# Fitting a minibinder to a KH domain

The surface this binder covers is mostly helical: a stretch of small, greasy and aromatic side chains, bordered by polar groups and the edge of a beta sheet. It belongs to a K Homology (KH) domain-containing protein from jawed vertebrates.

Target sequence: MNHVSLSGLDSTQTSSHEIAIPNDLIGCIIGRQGSKINEIRQMSGAQIKISNPVEGSTDRQITITGSPANISLAQYLINARYGDSGSRP

The starting design is a helical minibinder of 80 residues: SPNLSSKMTPENRKRMKEFLDRLDERVEKEGESEAVFRSIFRDMQEFIRTEVKENGVPEQVIIKSFSEFFKERAEEKRAQ

Predicted complex (target, then binder):
């Protein structure tokens, strides 16, 4: 039975949260061949979707889907890439 | 007074800031390992559960508050 429950009876509830990331930082979050964003997906347990570029916009929209803890950890990990002062050469 | 759904209260902001400061200190001290981030995941689950159960903060407000806090931190770093 491949049923996925979204009710509160399953102790797991999912929702979606959207954030905006500057275009010049999106590459750091995605990483080479998507390696960094895949790591974030795996560690957070969240589904993460990055929108296509929008002409005239300086930002990209990222949609994060999962439980509250999934979304919060994904945001934390994304923020770590964003303000990554410790990994800079 | 519309202070329930979409606004960060001073008390909520203080508790969240203290929580996130502790997480940052742990990462600085112990590094960015999978084990450290797994521990952070557990701490986030517990923080969220406590805010909902003890302080009556809706999960939506907690997620939005984290998002706003992280955005502020990121913008401060880029402004330097």
């Amino acid at each position: 039975m491949n049923h996925v429950s979204l009710s509160g009876l399953d102790s797991t509830q999912t929702s979606s949260h959207e954030i905006a990331i500057p275009n010049d930082l999106i590459g750091c979050i995605i990483g080479r061949q998507g390696s960094k964003i895949n790591e974030i997906r795996q560690m957070s347990g969240a589904q993460i979707k990055i929108s296509n570029p929008v002409e005239g916009s300086t930002d990209r929209q990222i949609t994060i889907t999962g439980s509250p803890a999934n979304i919060s950890l994904a945001q934390y990990l994304i923020n770590a890439r964003y303000g990554d002062s410790g990994s800079r050469p | 007074s519309p202070n329930l759904s979409s606004k960060m209260t001073p008390e909520n902001r203080k508790r969240m800031k203290e929580f996130l400061d502790r997480l940052d200190e742990r990462v600085e001290k112990e590094g960015e390992s999978e084990a450290v981030f797994r521990s952070i995941f557990r701490d986030m689950q517990e923080f969220i559960r406590t805010e909902v159960k003890e302080n009556g903060v809706p999960e939506q407000v907690i997620i939005k508050s984290f998002s706003e806090f992280f955005k502020e931190r990121a913008e401060e770093k880029r402004a330097q």

Each mutant is compared with the reference, the best design so far, and its swaps are kept only if it comes out ahead. Structures and outcomes alike are computed, not measured: every effect comes from comparing predicted interfaces.

## 1. E34H + S67L + R73H

E34H + S67L + R73H comes out far behind in the prediction. In the reference, Ser67 on binder helix 3 hydrogen-bonds to the target's His17 and Gln75, which a leucine side chain cannot do. That loss is a plausible cause, but the mutant cannot be placed reliably, so its contacts are unknown.

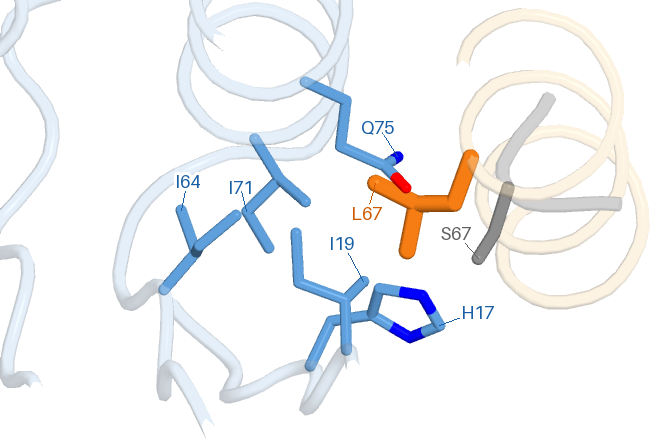
S67L laid onto the reference pose, with the old side chain gray, the new one orange, and target residues including His17 and Gln75 blue. Each close-up shows one of several predicted models, with close polar atoms joined by dashes; only those that persist from model to model count as bonds in the text.

## 2. E59M + I63L

The prediction puts E59M + I63L behind. Binder position 59 rests on target Pro68 either way. Leu63 keeps isoleucine's contacts with target His17 and Ile71 and adds a backbone hydrogen bond to His17, but loses Pro68. Leucine's different branching may fit this patch less well.

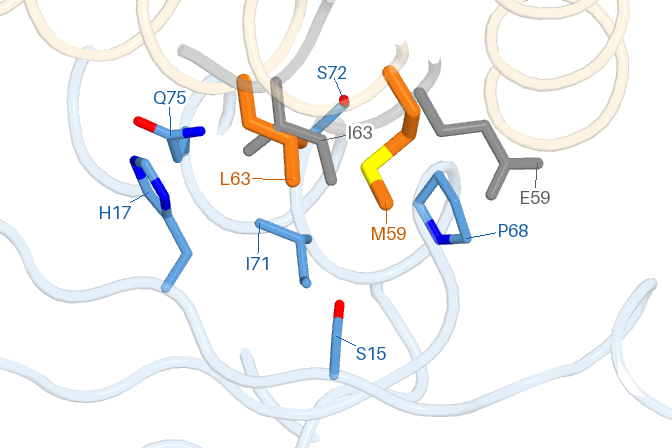
I63L and E59M beside target His17, Pro68 and Ile71.

## 3. F41L + F66L

F41L + F66L finishes level with the reference. On binder helix 2, Leu41 covers target Ala69 and Leu73 as phenylalanine did. Binder Leu66 only grazes target Ser72, while binder Arg78 picks up target Tyr82. Neither aromatic ring seems essential.

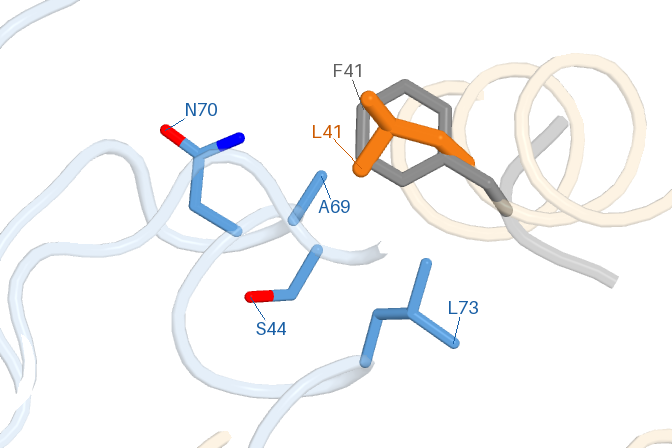
F41L near target Ala69, Asn70 and Leu73.

## 4. Q45M + F70N + K77Y

With Q45M + F70N + K77Y, the design falls far behind, and its modelled pose shifts. Binder Phe70 lay against target Gln75, Tyr76 and Asn79, whereas the small, polar asparagine merely brushes a different patch. Binder residue 45 moves from target Ala69 to Tyr76, and the new Tyr77 hydrogen-bonds to target Thr12. Losing nonpolar bulk at position 70 may be what unseats the binder.

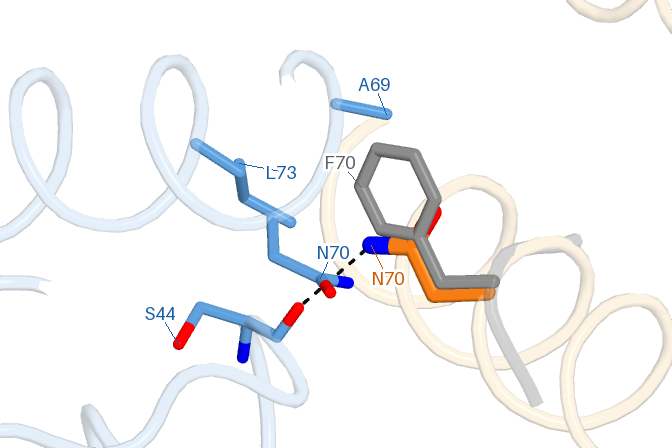
F70N, with the old binder laid onto the new pose, near target Ser44, Ala69, Asn70 and Leu73.

## 5. F41K + Q60E + F66P

F41K + Q60E + F66P trails the reference. Binder Lys41 keeps target Leu73 but not Ala69, and position 60 has no stable contact either way. Proline at 66 probably distorts helix 3: neighboring Ser67 trades its hydrogen bond to target Gln75 for a backbone one, and binder Arg78 leaves target Leu25.

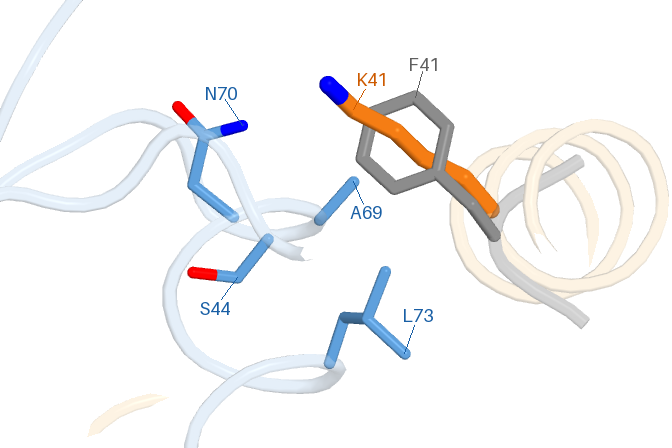
F41K beside target Ala69 and Leu73.

## 6. F41A + I63L

F41A + I63L also comes out behind. Binder Ala41 scarcely reaches target Ala69 and Leu73, and Leu63 holds only target Ile71. The binder also loses Ile48's contact with target Ala69 and Ser67's hydrogen bond to target Gln75, suggesting a general loosening.

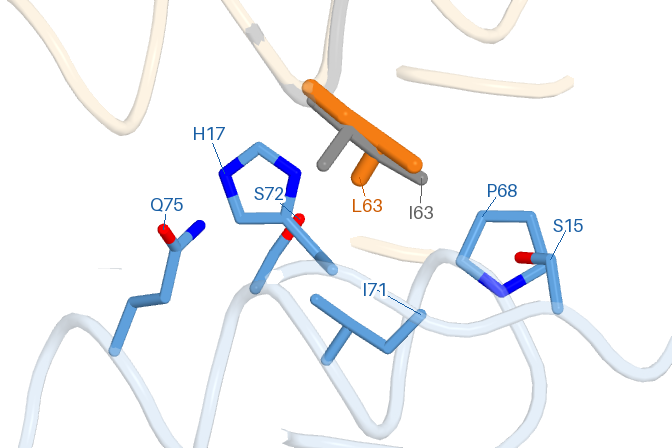
I63L among target His17, Pro68, Ile71 and Gln75.

## 7. F37Y + I63K

F37Y + I63K lands far behind in the prediction, with no dependable placement on the target. In the reference, binder Phe37 sits against target Met43, Tyr76 and Leu77, and Ile63 against target His17, Pro68 and Ile71. Burying a hydroxyl or a charge in these largely nonpolar patches is likely to be costly.

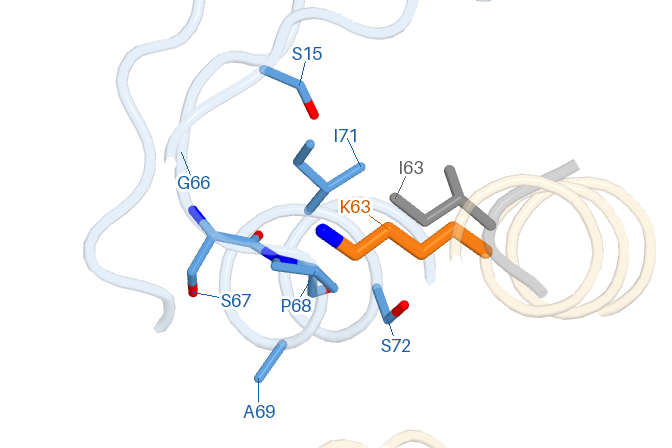
I63K laid onto the reference pose near target Pro68 and Ile71.

## 8. I40R + S67N

The pair I40R + S67N ends up far behind, and its position on the target is uncertain. Binder Ile40 only skims target Leu73 and Tyr76, but a long, charged arginine may crowd them. Asparagine is polar, yet may be too large to reproduce binder Ser67's hydrogen bonds.

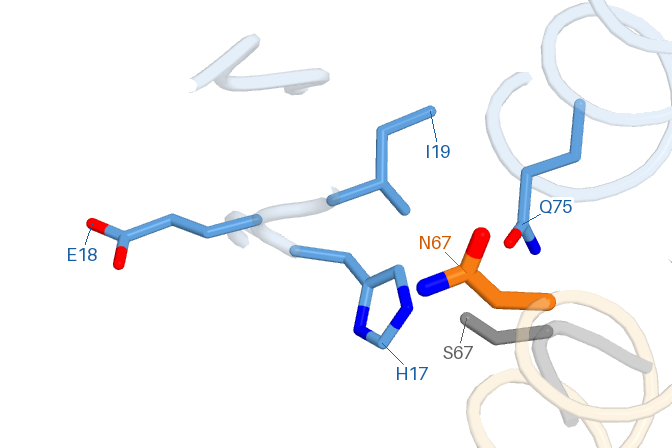
S67N laid onto the reference pose beside target His17 and Gln75.

## 9. L23A + M44F + E46S

L23A + M44F + E46S comes out ahead in the prediction and becomes the reference. On binder helix 2, Phe44 keeps methionine's contacts with target Ser72, Leu73 and Tyr76 and adds Ala69. Ala23 on helix 1 still touches target Tyr76, and position 46 makes no lasting contact. A broad ring lying over small alanine and serine side chains could explain the gain, though no mutant tests it alone.

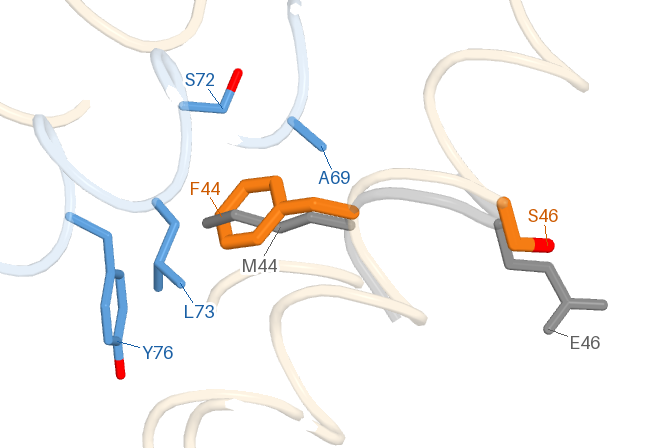
M44F and E46S with target Ala69, Ser72, Leu73 and Tyr76.

## 10. F41L + S67P

Against the new reference, F41L + S67P falls behind. Binder Leu41 keeps target Ala69 and Leu73 but misses Asn70. Proline gives up both of serine's hydrogen bonds, and farther along helix 3, Ala74 and Arg78 lose target Tyr82 and Leu25, respectively. Since mutant 3 tolerates F41L, proline is the likelier cause.

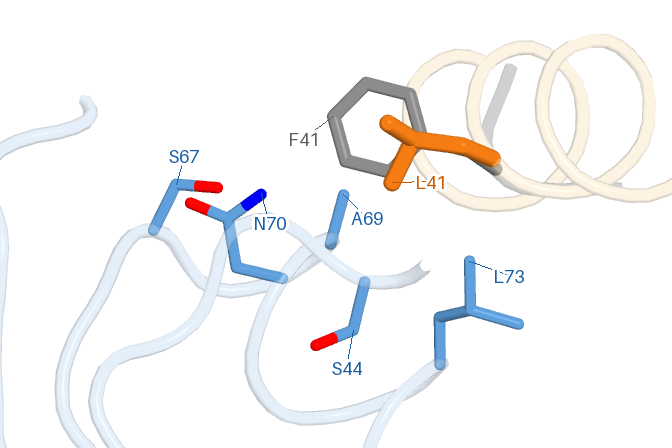
F41L next to target Ala69, Asn70 and Leu73.

## 11. F41D + E59L + F66L

The prediction places F41D + E59L + F66L far behind. The two leucines preserve contacts with target Pro68 and Ser72. Binder Asp41, however, touches only target Leu73, and binder Phe44 slips off target Ala69. A short, negatively charged side chain probably suits this greasy spot poorly.

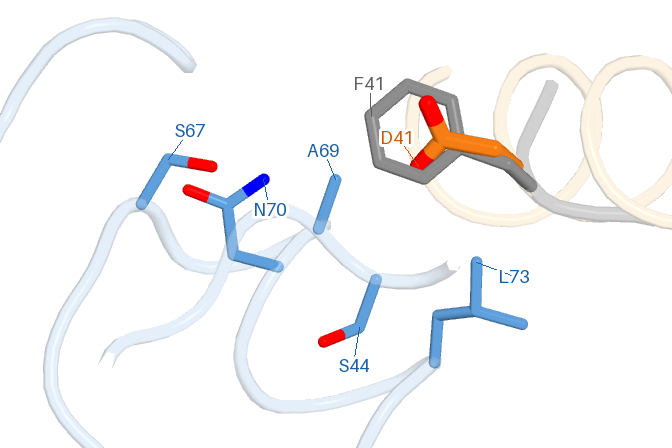
F41D facing target Ala69, Asn70 and Leu73.

## 12. I63V + R73Y

I63V + R73Y drops far behind as well. One carbon smaller than isoleucine, binder Val63 retains target Pro68 and Ile71 but loses His17 and a backbone hydrogen bond to Gln75. Binder Phe44 also loses target Ala69. Position 73 of the binder hardly meets target Asn79 before or after, so valine's shorter reach looks the more likely problem.

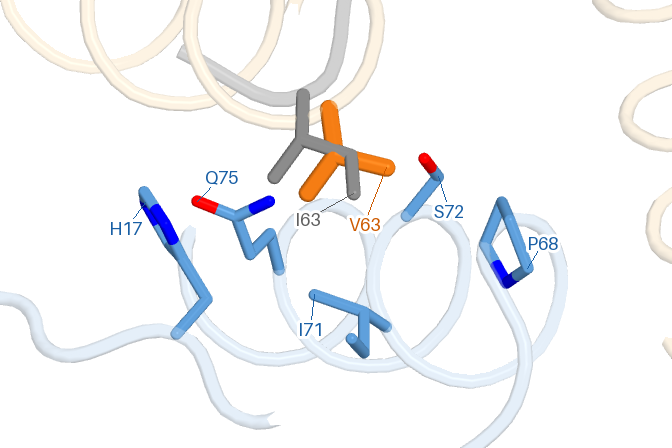
I63V with target His17, Pro68, Ile71 and Gln75.

## 13. A23M + E34I + F41I

A23M + E34I + F41I leaves the prediction about unchanged. Binder Ile34 stays on target Met43, Ile41 keeps only target Leu73, and binder residues 23 and 44 both lose target Tyr76. A salt bridge from binder Glu32 to target Arg81 goes too. New contacts may compensate, including binder Phe37 on target Leu73 and a hydrogen bond from binder Arg78 to target Ser85.

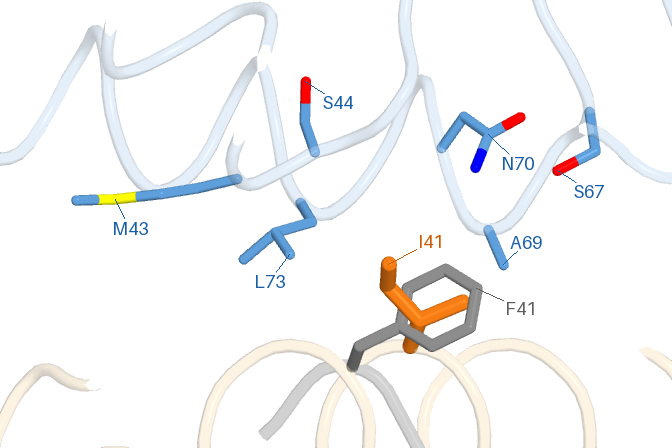
F41I near target Met43, Ala69 and Leu73.

## 14. F70M + K71M

F70M + K71M moves ahead in the prediction and takes over as the reference. Flexible and nonpolar, binder Met70 still covers target Gln75, Tyr76 and Asn79, though a backbone hydrogen bond to Asn79 goes. Met71 reaches target Tyr82, where lysine had no settled partner.

Nearby, binder Ala74 gains target Asn79, binder Glu75 meets Tyr82, and binder Arg78 hydrogen-bonds to target Ser85. Fuller engagement of this end of helix 3 seems to outweigh losing the binder's Glu32 salt bridge and Phe66 contact, but the two swaps cannot be credited separately.

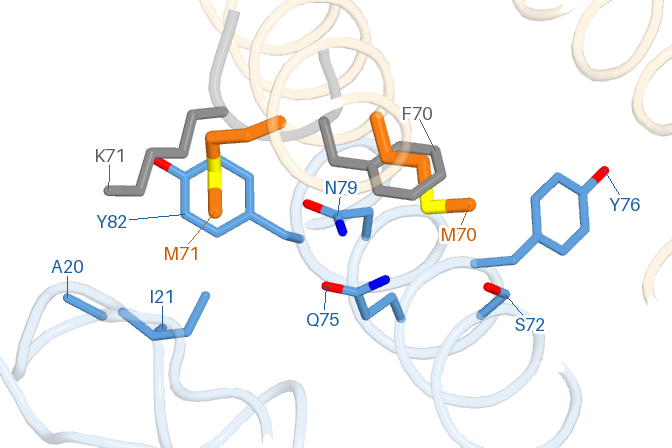
F70M and K71M against target Gln75, Tyr76, Asn79 and Tyr82.

## 15. R26K + F41K + I62V

R26K + F41K + I62V roughly ties with the reference. Binder positions 26 and 62 have no consistent target contact. Lys41 lays its carbon chain on target Ala69 and Leu73 and hydrogen-bonds to the backbone of target Ser44. That may offset the missing ring and binder Phe44's lost contact with Ala69.

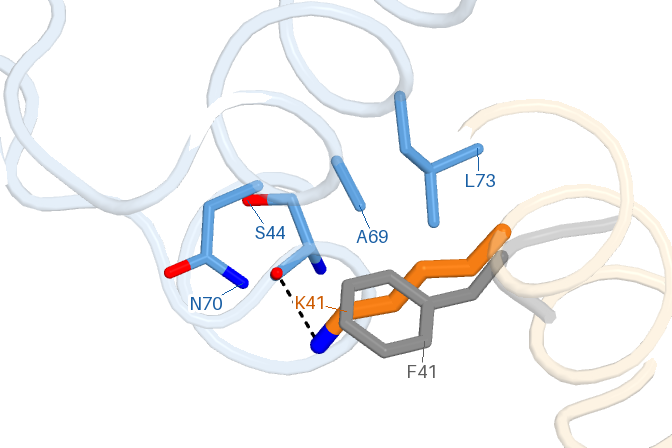
F41K with target Ser44, Ala69 and Leu73.

## 16. F41K + I63M

F41K + I63M comes out level too. Binder Lys41 again bonds to the target's Ser44 backbone, here keeping all of phenylalanine's partners, while binder Phe44 again loses target Ala69. Met63 holds target Pro68 and Ile71 without His17. Valine keeps the same partners in mutant 12, so these contacts alone do not explain the different outcomes.

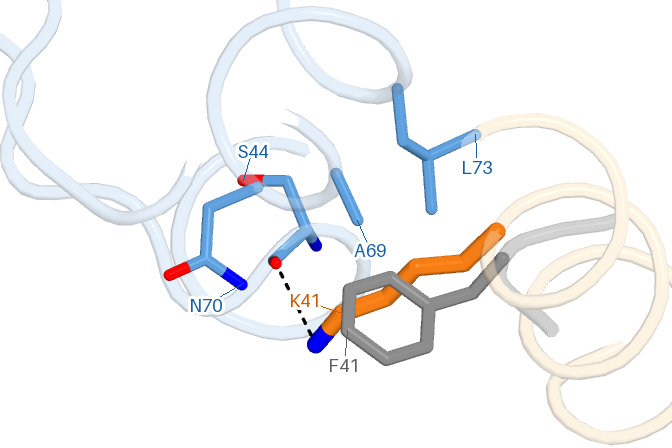
F41K among target Ser44, Ala69, Asn70 and Leu73.

## What this target wants from a binder

The best design is mutant 14, which carries L23A + M44F + E46S + F70M + K71M. It comes out far ahead of the start, with a confidently predicted interface.

Final sequence: SPNLSSKMTPENRKRMKEFLDRADERVEKEGESEAVFRSIFRDFQSFIRTEVKENGVPEQVIIKSFSEFMMERAEEKRAQ

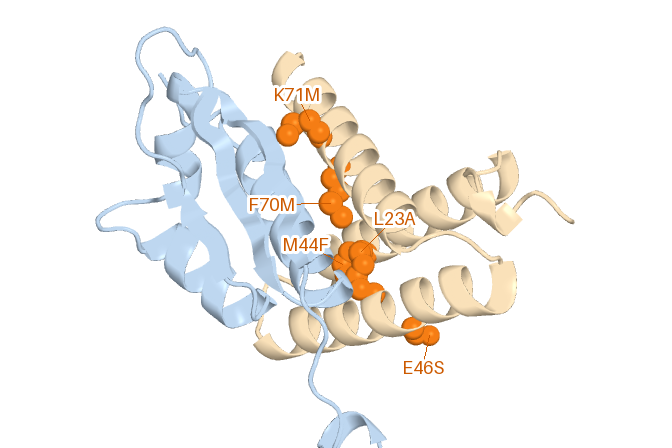
The final complex, with the target pale blue, the binder pale orange and side chains that differ from the start as orange spheres.

The predictions favor a nonpolar face built from binder helices 2 and 3, although the swaps come in groups, so each preference is an inference. Phe37 covers target Met43 and Leu77, and Phe44 spans the target helix from Ala69 to Tyr76. Methionines at 70 and 71 carry that face out to target Tyr82.

Near target His17, the predictions favor a small hydrogen-bonding serine at binder position 67 and isoleucine at 63, where methionine is also tolerated. Binder position 41 is more forgiving, accepting phenylalanine, leucine, isoleucine or lysine, all with enough hydrocarbon to reach target Leu73.

The binder choices to avoid are those seen only in mutants predicted to fall behind, chiefly alanine or aspartate at 41; leucine, valine or lysine at 63; proline at 66; leucine, asparagine or proline at 67; and asparagine at 70.